Designing a minibinder against the YtkA-like domain-containing protein of Kurthia zopfii

The binder covers a patch of beta strands and neighbouring loops on the YtkA-like domain-containing protein from Kurthia zopfii. This surface mixes hydrophobic side chains, exposed backbone and charged residues. The binder is a helical miniprotein of 83 residues.

Target sequence: MMKKWAILLFLVATILAGCTDKGEKVQAEPSTMIEVKVDYLVDEKQPFKKELPLSVHVTQGKEDVDDATSVKFEIWNSGEREQGKQYDAKLKGKGVYEAAVPIAKEGVYYVYAHTEARGLHVMPKKQFIIGNPDLKKVKKE

Starting binder sequence: SEEEREYEREIRKLREALEEFLKNAEKYGKDAEEIAKTFKRLIEKAERGDNKAFFNGIYLKEAIKENPPEDVAEYAKILKALL

Predicted starting complex, target first:
């Protein structure tokens, strides 16, 4: 259910719009925030190449978030979580953060995009299928 | 207002999620207590109008649904540091 998005956007707009109308003598309403969204910009199916391009778009409402405290990709091959590695992403502009991650073999991989921004920590997980691995032997993670 | 009622409904959903977590706490082993304390603290702050705690609470609720216990435990530690 997506009602929380509509409600929170409405609350932010209502509170901000109302705070200054009374002159500066009325205490401001409690501040509200819009959530931070982190969306992957790369598709699940990828060719096997020496590098996997990882990219996310970080937004808050309609604003591109260029000031994330950190964006780090944690990536592991299915069944090998303890051998996972983290890579710092770089801002490329307009809320887009990227890293090129070395990939040594075909497989099914999982990524967390650890994003700390605006006092929130958001870490969406996405599966990547690199090359043509045997999907019958994949650990679901 | 309708905004306040919806905020309260979302907070009730967070408290329901905490109750459901507690019913399943044994799968989290020794981490269960710390996760629950962090979740409860986020909810209490959200009840007082802290919108960062509100959204971080929603993110923890979603992580509990979607992720294995060890990942949830690590996420709760991250969120505790933001409190």
């Amino acid at each position: 259910m997506m009602k929380k998005w509509a409600i929170l956007l409405f609350l932010v707009a209502t509170i901000l719009a109302g705070c200054t109308d009374k002159g500066e003598k009325v205490q401001a309403e409690p501040s509200t925030m819009i959530e931070v969204k982190v969306d992957y910009l790369v598709d699940e199916k990828q060719p096997f190449k020496k590098e996997l391009p990882l990219s996310v778009h970080v937004t808050q409402g309609k604003e591109d978030v260029d000031d994330a405290t950190s964006v780090k990709f944690e990536i592991w091959n299915s069944g090998e979580r303890e051998q996972g590695k983290q890579y710092d992403a770089k801002l490329k502009g307009k809320g887009v953060y990227e890293a090129a991650v070395p990939i040594a073999k075909e497989g099914v991989y999982y990524v967390y995009a650890h994003t700390e921004a605006r006092g929130l920590h958001v870490m969406p997980k996405k599966q990547f299928i690199i090359g043509n691995p045997d999907l019958k032997k994949v650990k679901k993670e | 207002s309708e905004e306040e009622r919806e905020y309260e409904r979302e907070i009730r959903k967070l408290r329901e999620a905490l109750e459901e977590f507690l019913k399943n706490a044994e799968k989290y082993g020794k981490d269960a207590e710390e996760i629950a304390k962090t979740f409860k603290r986020l909810i209490e702050k959200a009840e007082r109008g802290d919108n960062k705690a509100f959204f971080n609470g929603i993110y923890l609720k979603e992580a509990i649904k979607e992720n294995p216990p060890e990942d949830v435990a690590e996420y709760a530690k991250i969120l505790k540091a933001l409190l």

All structures and outcomes here are computed predictions, and none has been checked by experiment.

At the start, the binder's helix 3 lays Phe55 against target Met33, Ile34, Glu35 and Leu120. Binder Asn56 hydrogen bonds to the target backbone at Gly119 and His121, and binder Tyr59 does so at Val36. From helix 4, Asp71 pairs with target Arg81, and Tyr75 rests on target His121 and Met123. Each design makes a few replacements in the template, meaning the best binder so far, and they carry forward only if that design becomes the new template.

The first design, R41K with E62R, reads as a predicted gain for binding. Binder Glu62 has no stable partner, whereas Arg62 forms a salt bridge with target Glu35. Position 41, in helix 2, makes no lasting contact with either side chain, so the bridge is the likelier cause, though the replacements are not tested apart. This design becomes the template.

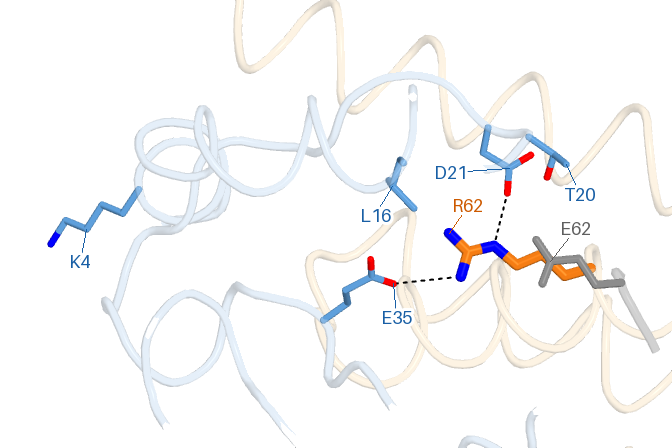
E62R and target residues including Glu35, with the old side chain gray, the new one orange and the target's residues blue. The close-ups each come from a single predicted structure, whose polar contacts are dashed; a bond that most other predictions lack is treated as absent in the text.

If E10Y with F55N is tested, it should come out far behind the template. The variant cannot be placed on the target with confidence. Binder Glu10 has no regular contact to lose, which suggests that the harm comes from putting a small polar asparagine where Phe55 covers a largely hydrophobic patch.

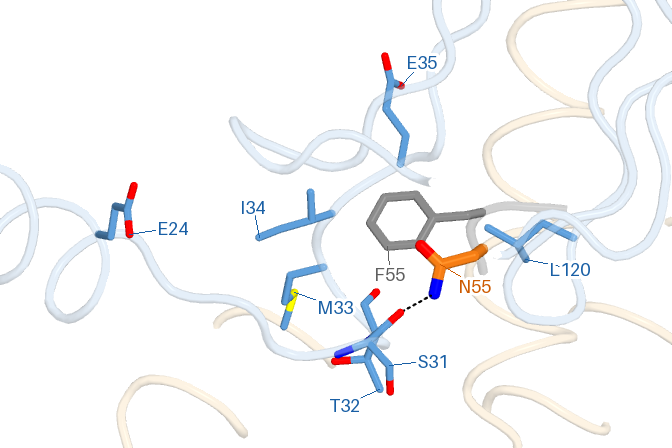
F55N with target Met33, Ile34, Glu35 and Leu120.

After E4K and Y59R, the binder is expected to show a large loss in affinity. Its Arg59 keeps the backbone hydrogen bond to target Val36 and adds a salt bridge with target Glu35, but lacks the tyrosine's contact with target Leu120. In helix 1, position 4 moves from target Lys3 and Ala6 to Glu29. An extra charge pair may be a poor substitute for ring packing.

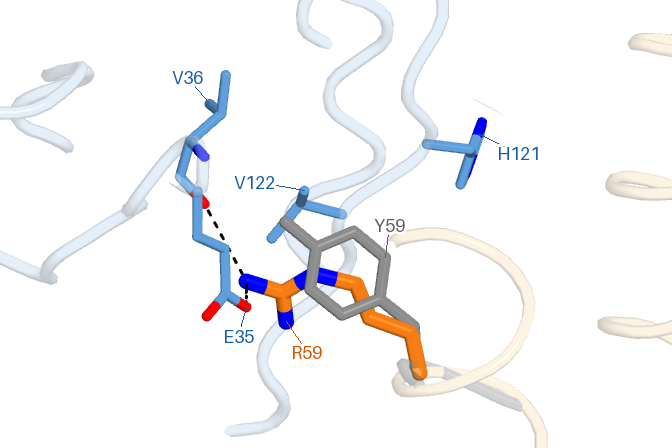
Y59R with target Glu35, Val36 and Val122, the old binder overlaid on the new pose.

Predicted binding by the E4V and L82M variant resembles that of the template. Binder Val4 gives up the contacts with target Lys3 and Ala6. At the end of helix 4, Met82 settles against target Glu116, Gly119, Leu120 and His121, which leucine only grazes. The closer packing brings no evident net benefit, and the template stays.

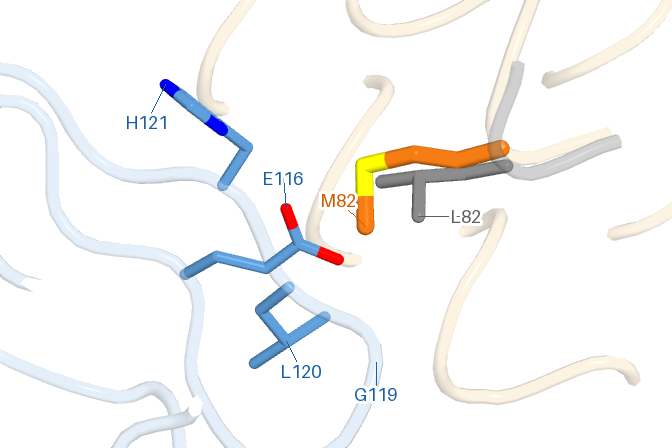
L82M with target Glu116, Gly119, Leu120 and His121.

Compared with the template, the binder carrying E3Y, R5L and Y59L shows a loss of computed affinity. Its Leu59 only brushes target His121 and Val122 and has no hydroxyl to offer the backbone of target Val36, a plausible source of the decline. Binder position 3 trades target Phe10 for Ile7 and Leu8, while position 5 remains out of contact.

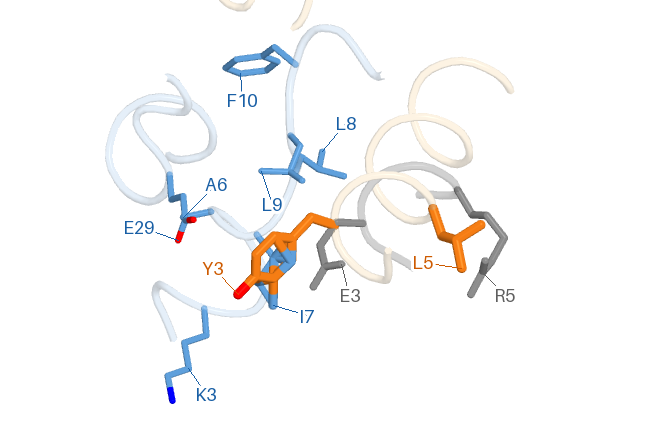
E3Y and R5L with target Ile7, Leu8 and Phe10.

Modelling E3L, E4M and R48I suggests essentially unchanged binding. Binder Leu3 now meets target Met33, Met4 lies on target Val26, Ala28 and Glu29, and Ile48 just reaches target Ala28. Helix 1 changes partners with little effect, so its earlier contacts near the target's N terminus probably contribute little. The replacements are not kept.

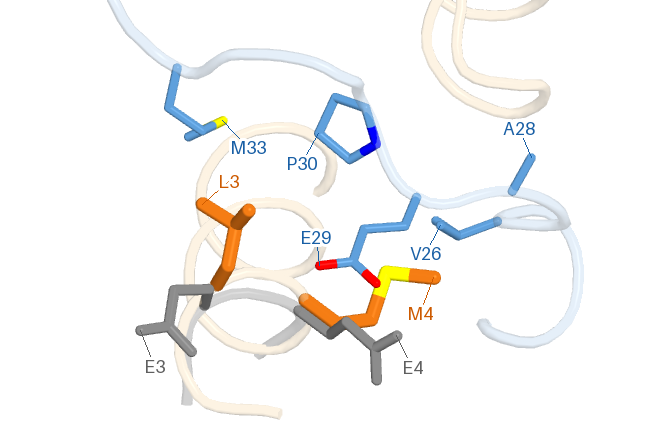
E4M and E3L with target Val26, Ala28, Glu29 and Met33, the old binder overlaid on the new pose.

The pair E3R and Y7E looks neutral for predicted binding and is not carried forward. Binder position 3 leaves target Phe10 for a glancing contact with target Ser31, and position 7 has no settled partner before or after. This again points to a tolerant stretch of helix 1.

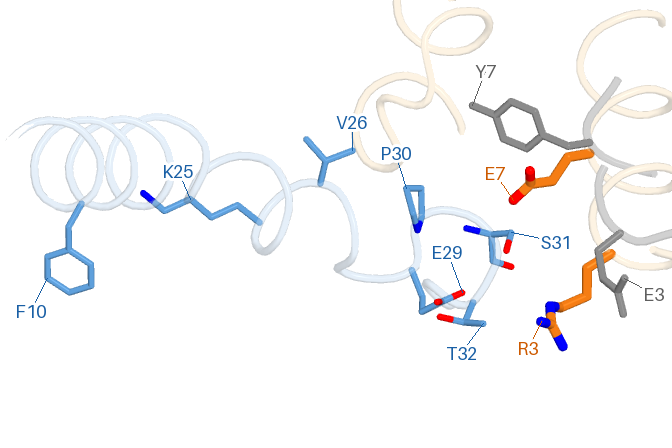
E3R and Y7E with target Phe10, Glu29, Pro30 and Ser31.

A design with K52Y and D71R should, if tested, fall behind the template. Binder Asp71 has a salt bridge with target Arg81 and a hydrogen bond to target Tyr112. Arginine loses both and brings its positive charge close to that same Arg81, which may outweigh its new bridge to the target's Glu74. Binder Tyr52 keeps the lysine's contacts with target Gly119 and Leu120 and adds Arg118.

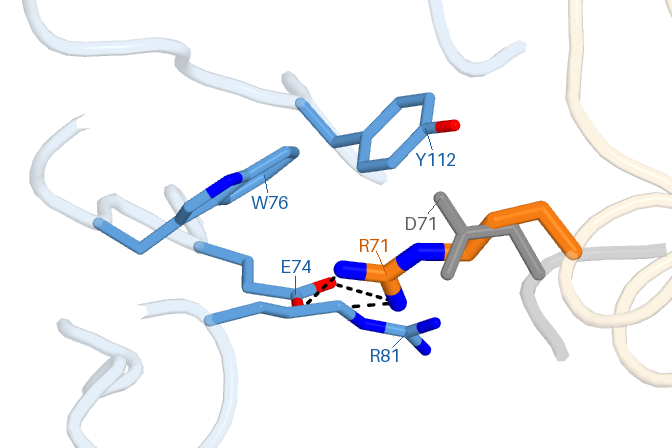
D71R with target Glu74, Trp76, Arg81 and Tyr112.

With E10D and E74L, the binder is predicted to lose affinity. The binder's own Glu74, in helix 4, pairs with target Arg81 while lying near the target's Glu74. Leucine removes the repulsion between the acids but also the salt bridge, and hardly reaches the arginine. Since binder position 10 stays out of contact, the lost bridge is the likelier explanation.

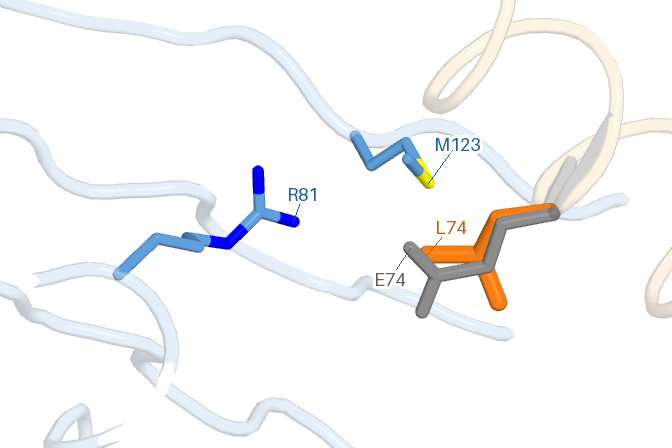
E74L with target Arg81 and Met123, the old binder overlaid on the new pose.

Modelled binding by the E3H and F55Y variant roughly matches that of the template, which is retained. Binder Tyr55 covers the same patch as phenylalanine and adds hydrogen bonds to the target backbone at Pro30 and Met33, while binder His3 rests on target Glu29. The new bonds may only repay the cost of taking the hydroxyl out of water.

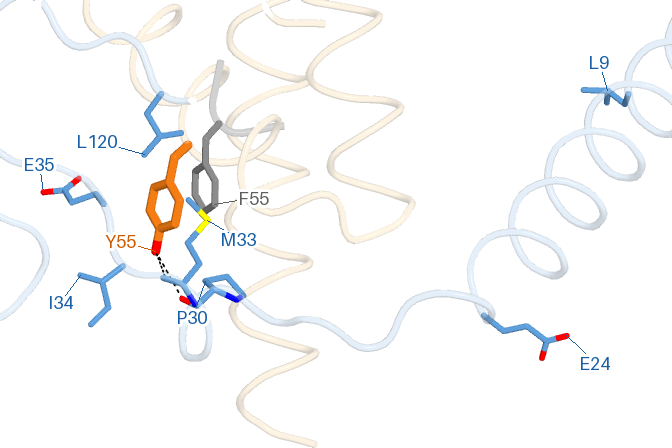
F55Y with target Pro30, Met33, Ile34, Glu35 and Leu120.

Relative to the template, the binder carrying F55L and L82K shows a gain in predicted affinity. Its Leu55 still contacts target Met33, Ile34, Glu35 and Leu120, so this patch does not seem to need an aromatic ring. Binder Lys82 turns a marginal contact into a salt bridge with target Glu116. Either replacement may contribute, and both enter the new template.

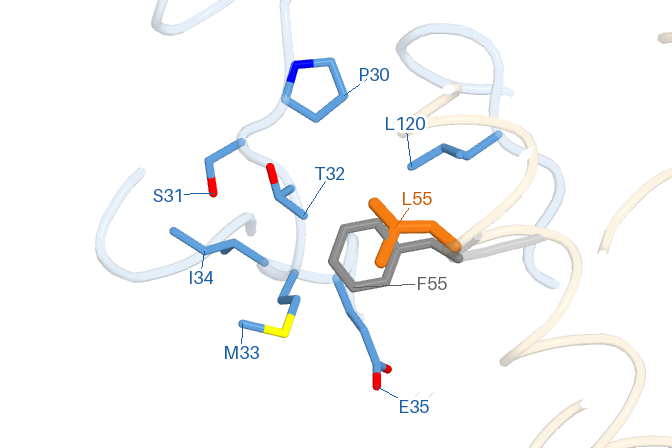
F55L with target Thr32, Met33, Ile34, Glu35 and Leu120.

Modelling E3W and N51Y suggests poorer binding. Binder position 3 goes from skimming target Met33 to lying on target Pro30, and Tyr51, in helix 3, contacts target Thr32 as the asparagine does. The binder shifts on the target, but the contacts do not explain the loss.

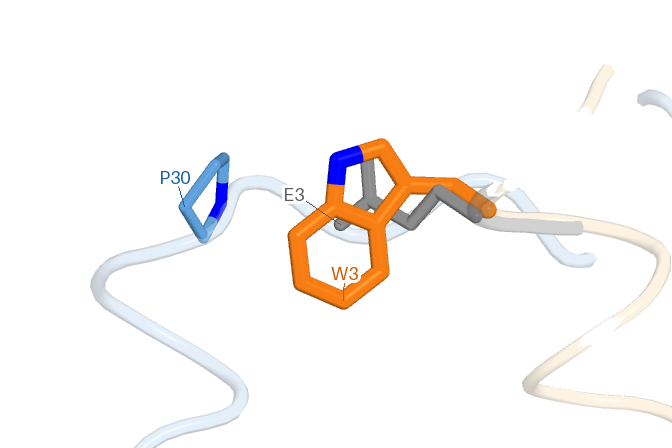
E3W with target Pro30, the old binder overlaid on the new pose.

Together, E6Y and N56K amount to a large predicted loss for binding. Binder Lys56 still touches target Leu120 but loses the hydrogen bonds to the target backbone at Gly119 and His121. Asparagine's short amide can both donate and accept a hydrogen bond, which likely suits this exposed backbone as lysine cannot. Binder position 6 also loses target Met33 and may share the blame.

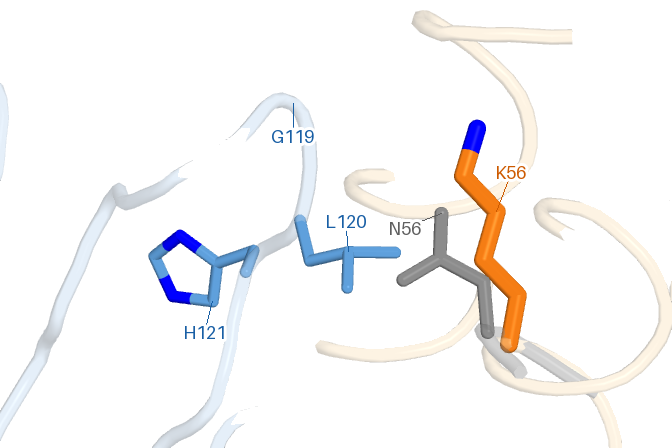
N56K with target Gly119, Leu120 and His121.

If E10R, L55W and Y59D are tested together, they should finish far behind the template. Binder Asp59 gives up the tyrosine's packing and backbone bond and puts a negative charge beside target Glu35, a likely source of repulsion. Binder Trp55 keeps the leucine's partners, though its bulk may help displace neighbouring Asn56, which loses its bond to target Gly119. Binder position 10 again finds no partner.

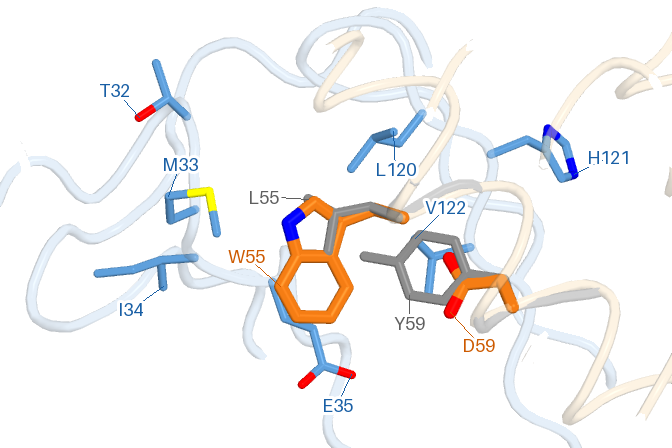
L55W and Y59D with target Met33, Glu35, Leu120 and Val122, the old binder overlaid on the new pose.

After R62N, N67V and K82I, the binder is expected to have much lower affinity. Its Asn62 loses the salt bridge to target Glu35, its Ile82 loses the one to target Glu116, and its loop residue Val67 cannot keep the hydrogen bond to target Lys125. Each replacement removes a polar link, and their shares of the loss cannot be separated.

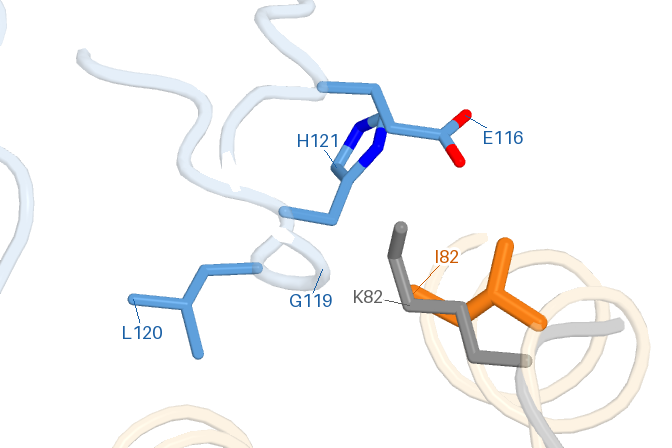
K82I with target Glu116, Gly119, Leu120 and His121, the old binder overlaid on the new pose.

Computed binding by the L55Y and N56F variant trails that of the template by a wide margin, and no reliable arrangement of the complex emerges. Tyrosine at binder position 55 is tolerated in an earlier template, so suspicion falls on binder Phe56, whose ring cannot reproduce the asparagine's hydrogen bonds to the target backbone.

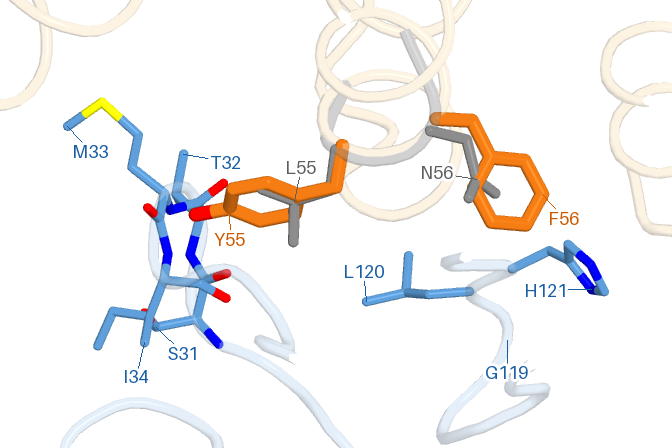
L55Y and N56F with target Met33, Gly119, Leu120 and His121, the variant overlaid on the earlier design's pose.

Against the template, the binder carrying N51Q, R62E and K82Q shows a loss of modelled affinity. Its Gln51 gains hydrogen bonds to the target backbone at Ser31 and Met33. However, its Glu62 no longer engages target Glu35, and its Gln82 holds target Glu116 by a neutral hydrogen bond. The new bonds apparently do not make up for the lost charge pairs.

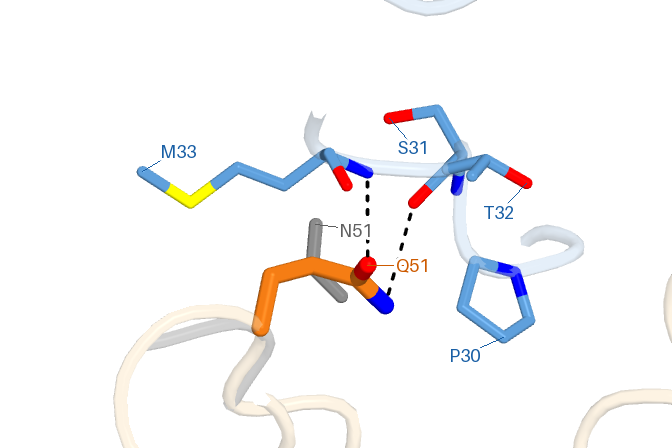
N51Q with target Ser31, Thr32 and Met33, the old binder overlaid on the new pose.

Modelling F54W, Y59F and L79N suggests much poorer binding. Binder Phe59 keeps the ring contacts but, lacking a hydroxyl, loses the bond to target Val36. Binder position 54 stays on target Met33, and position 79 loses its faint contact with target His121. The hydroxyl may matter, although a bulkier residue at 54 or a polar one at 79 could also disturb the binder's own helix packing.

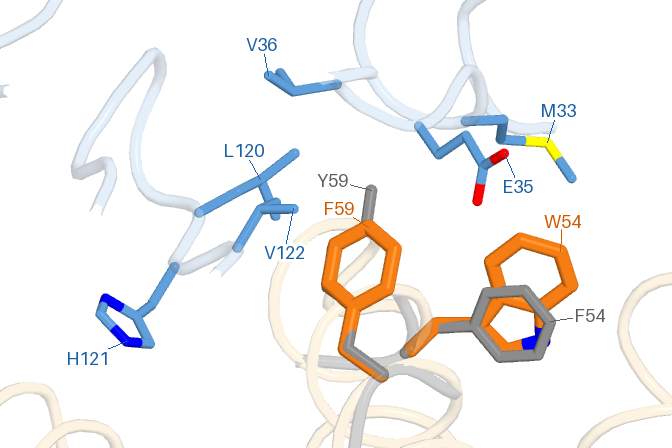
Y59F and F54W with target Met33, Glu35, Val36 and Val122, the old binder overlaid on the new pose.

The combination of A63L, Y75N and I78Y reads as a predicted gain for binding. In helix 4, Tyr78 spreads over target His114, His121 and Met123, where isoleucine meets only His121. Binder Asn75 hydrogen bonds to target His121 in place of the tyrosine's bond to that residue's backbone, and still touches target Met123. Binder position 63 remains off the interface. The smaller residue at 75 may make room for the ring at 78, but no replacement is isolated. The binder also shifts, and its Tyr59 releases target Val36. All three replacements are kept.

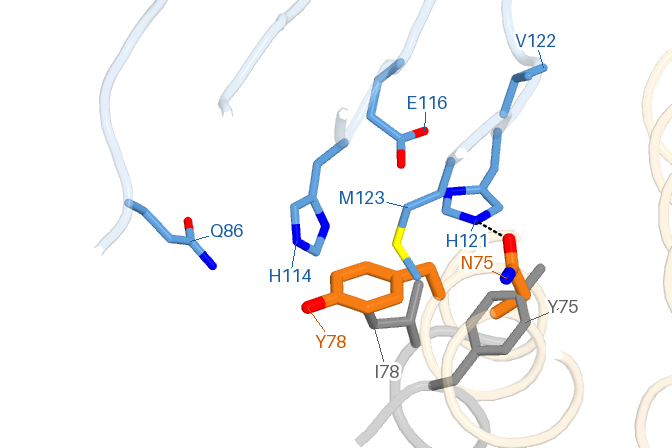
I78Y and Y75N with target His114, His121 and Met123.

This last design is the best overall and carries R41K, F55L, E62R, A63L, Y75N, I78Y and L82K. It is predicted to bind far better than the starting binder, and its interface is modelled with confidence.

Final binder sequence: SEEEREYEREIRKLREALEEFLKNAEKYGKDAEEIAKTFKKLIEKAERGDNKAFLNGIYLKRLIKENPPEDVAENAKYLKAKL

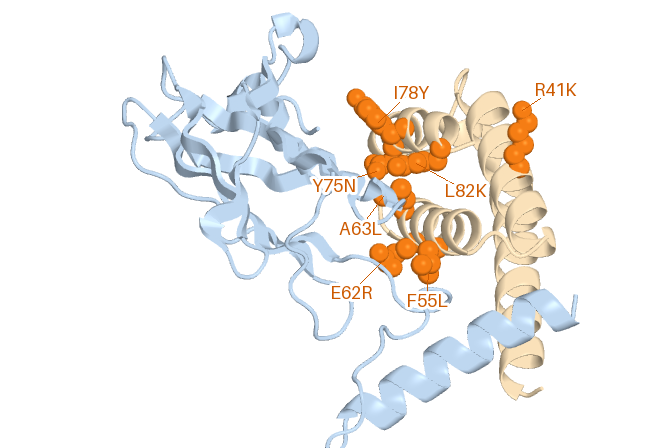
The final complex, with the target pale blue, the binder pale orange and side chains that differ from the start as orange spheres.

The predictions favor an interface carried by binder helices 3 and 4. In helix 3, they favor leucine or a single aromatic ring at position 55, against target Met33, Ile34 and Leu120, and asparagine at 56 to bond with the target backbone at Gly119 and His121. Binder position 59 does best as tyrosine, which combines packing with a backbone hydrogen bond, made to target Met123 in the final design. In helix 4, Asn75 together with Tyr78 suits the surface around target His121.

Around this core, the predictions favor complementary charges: binder Arg62 for target Glu35, binder Lys82 for target Glu116, and binder Asp71 and Glu74 for target Lys125 and Arg81. They disfavor designs that remove or reverse these charges, put a small polar residue at binder position 55, or replace binder Asn56 or Tyr59. New contacts from helix 1 bring no evident gain in predicted binding.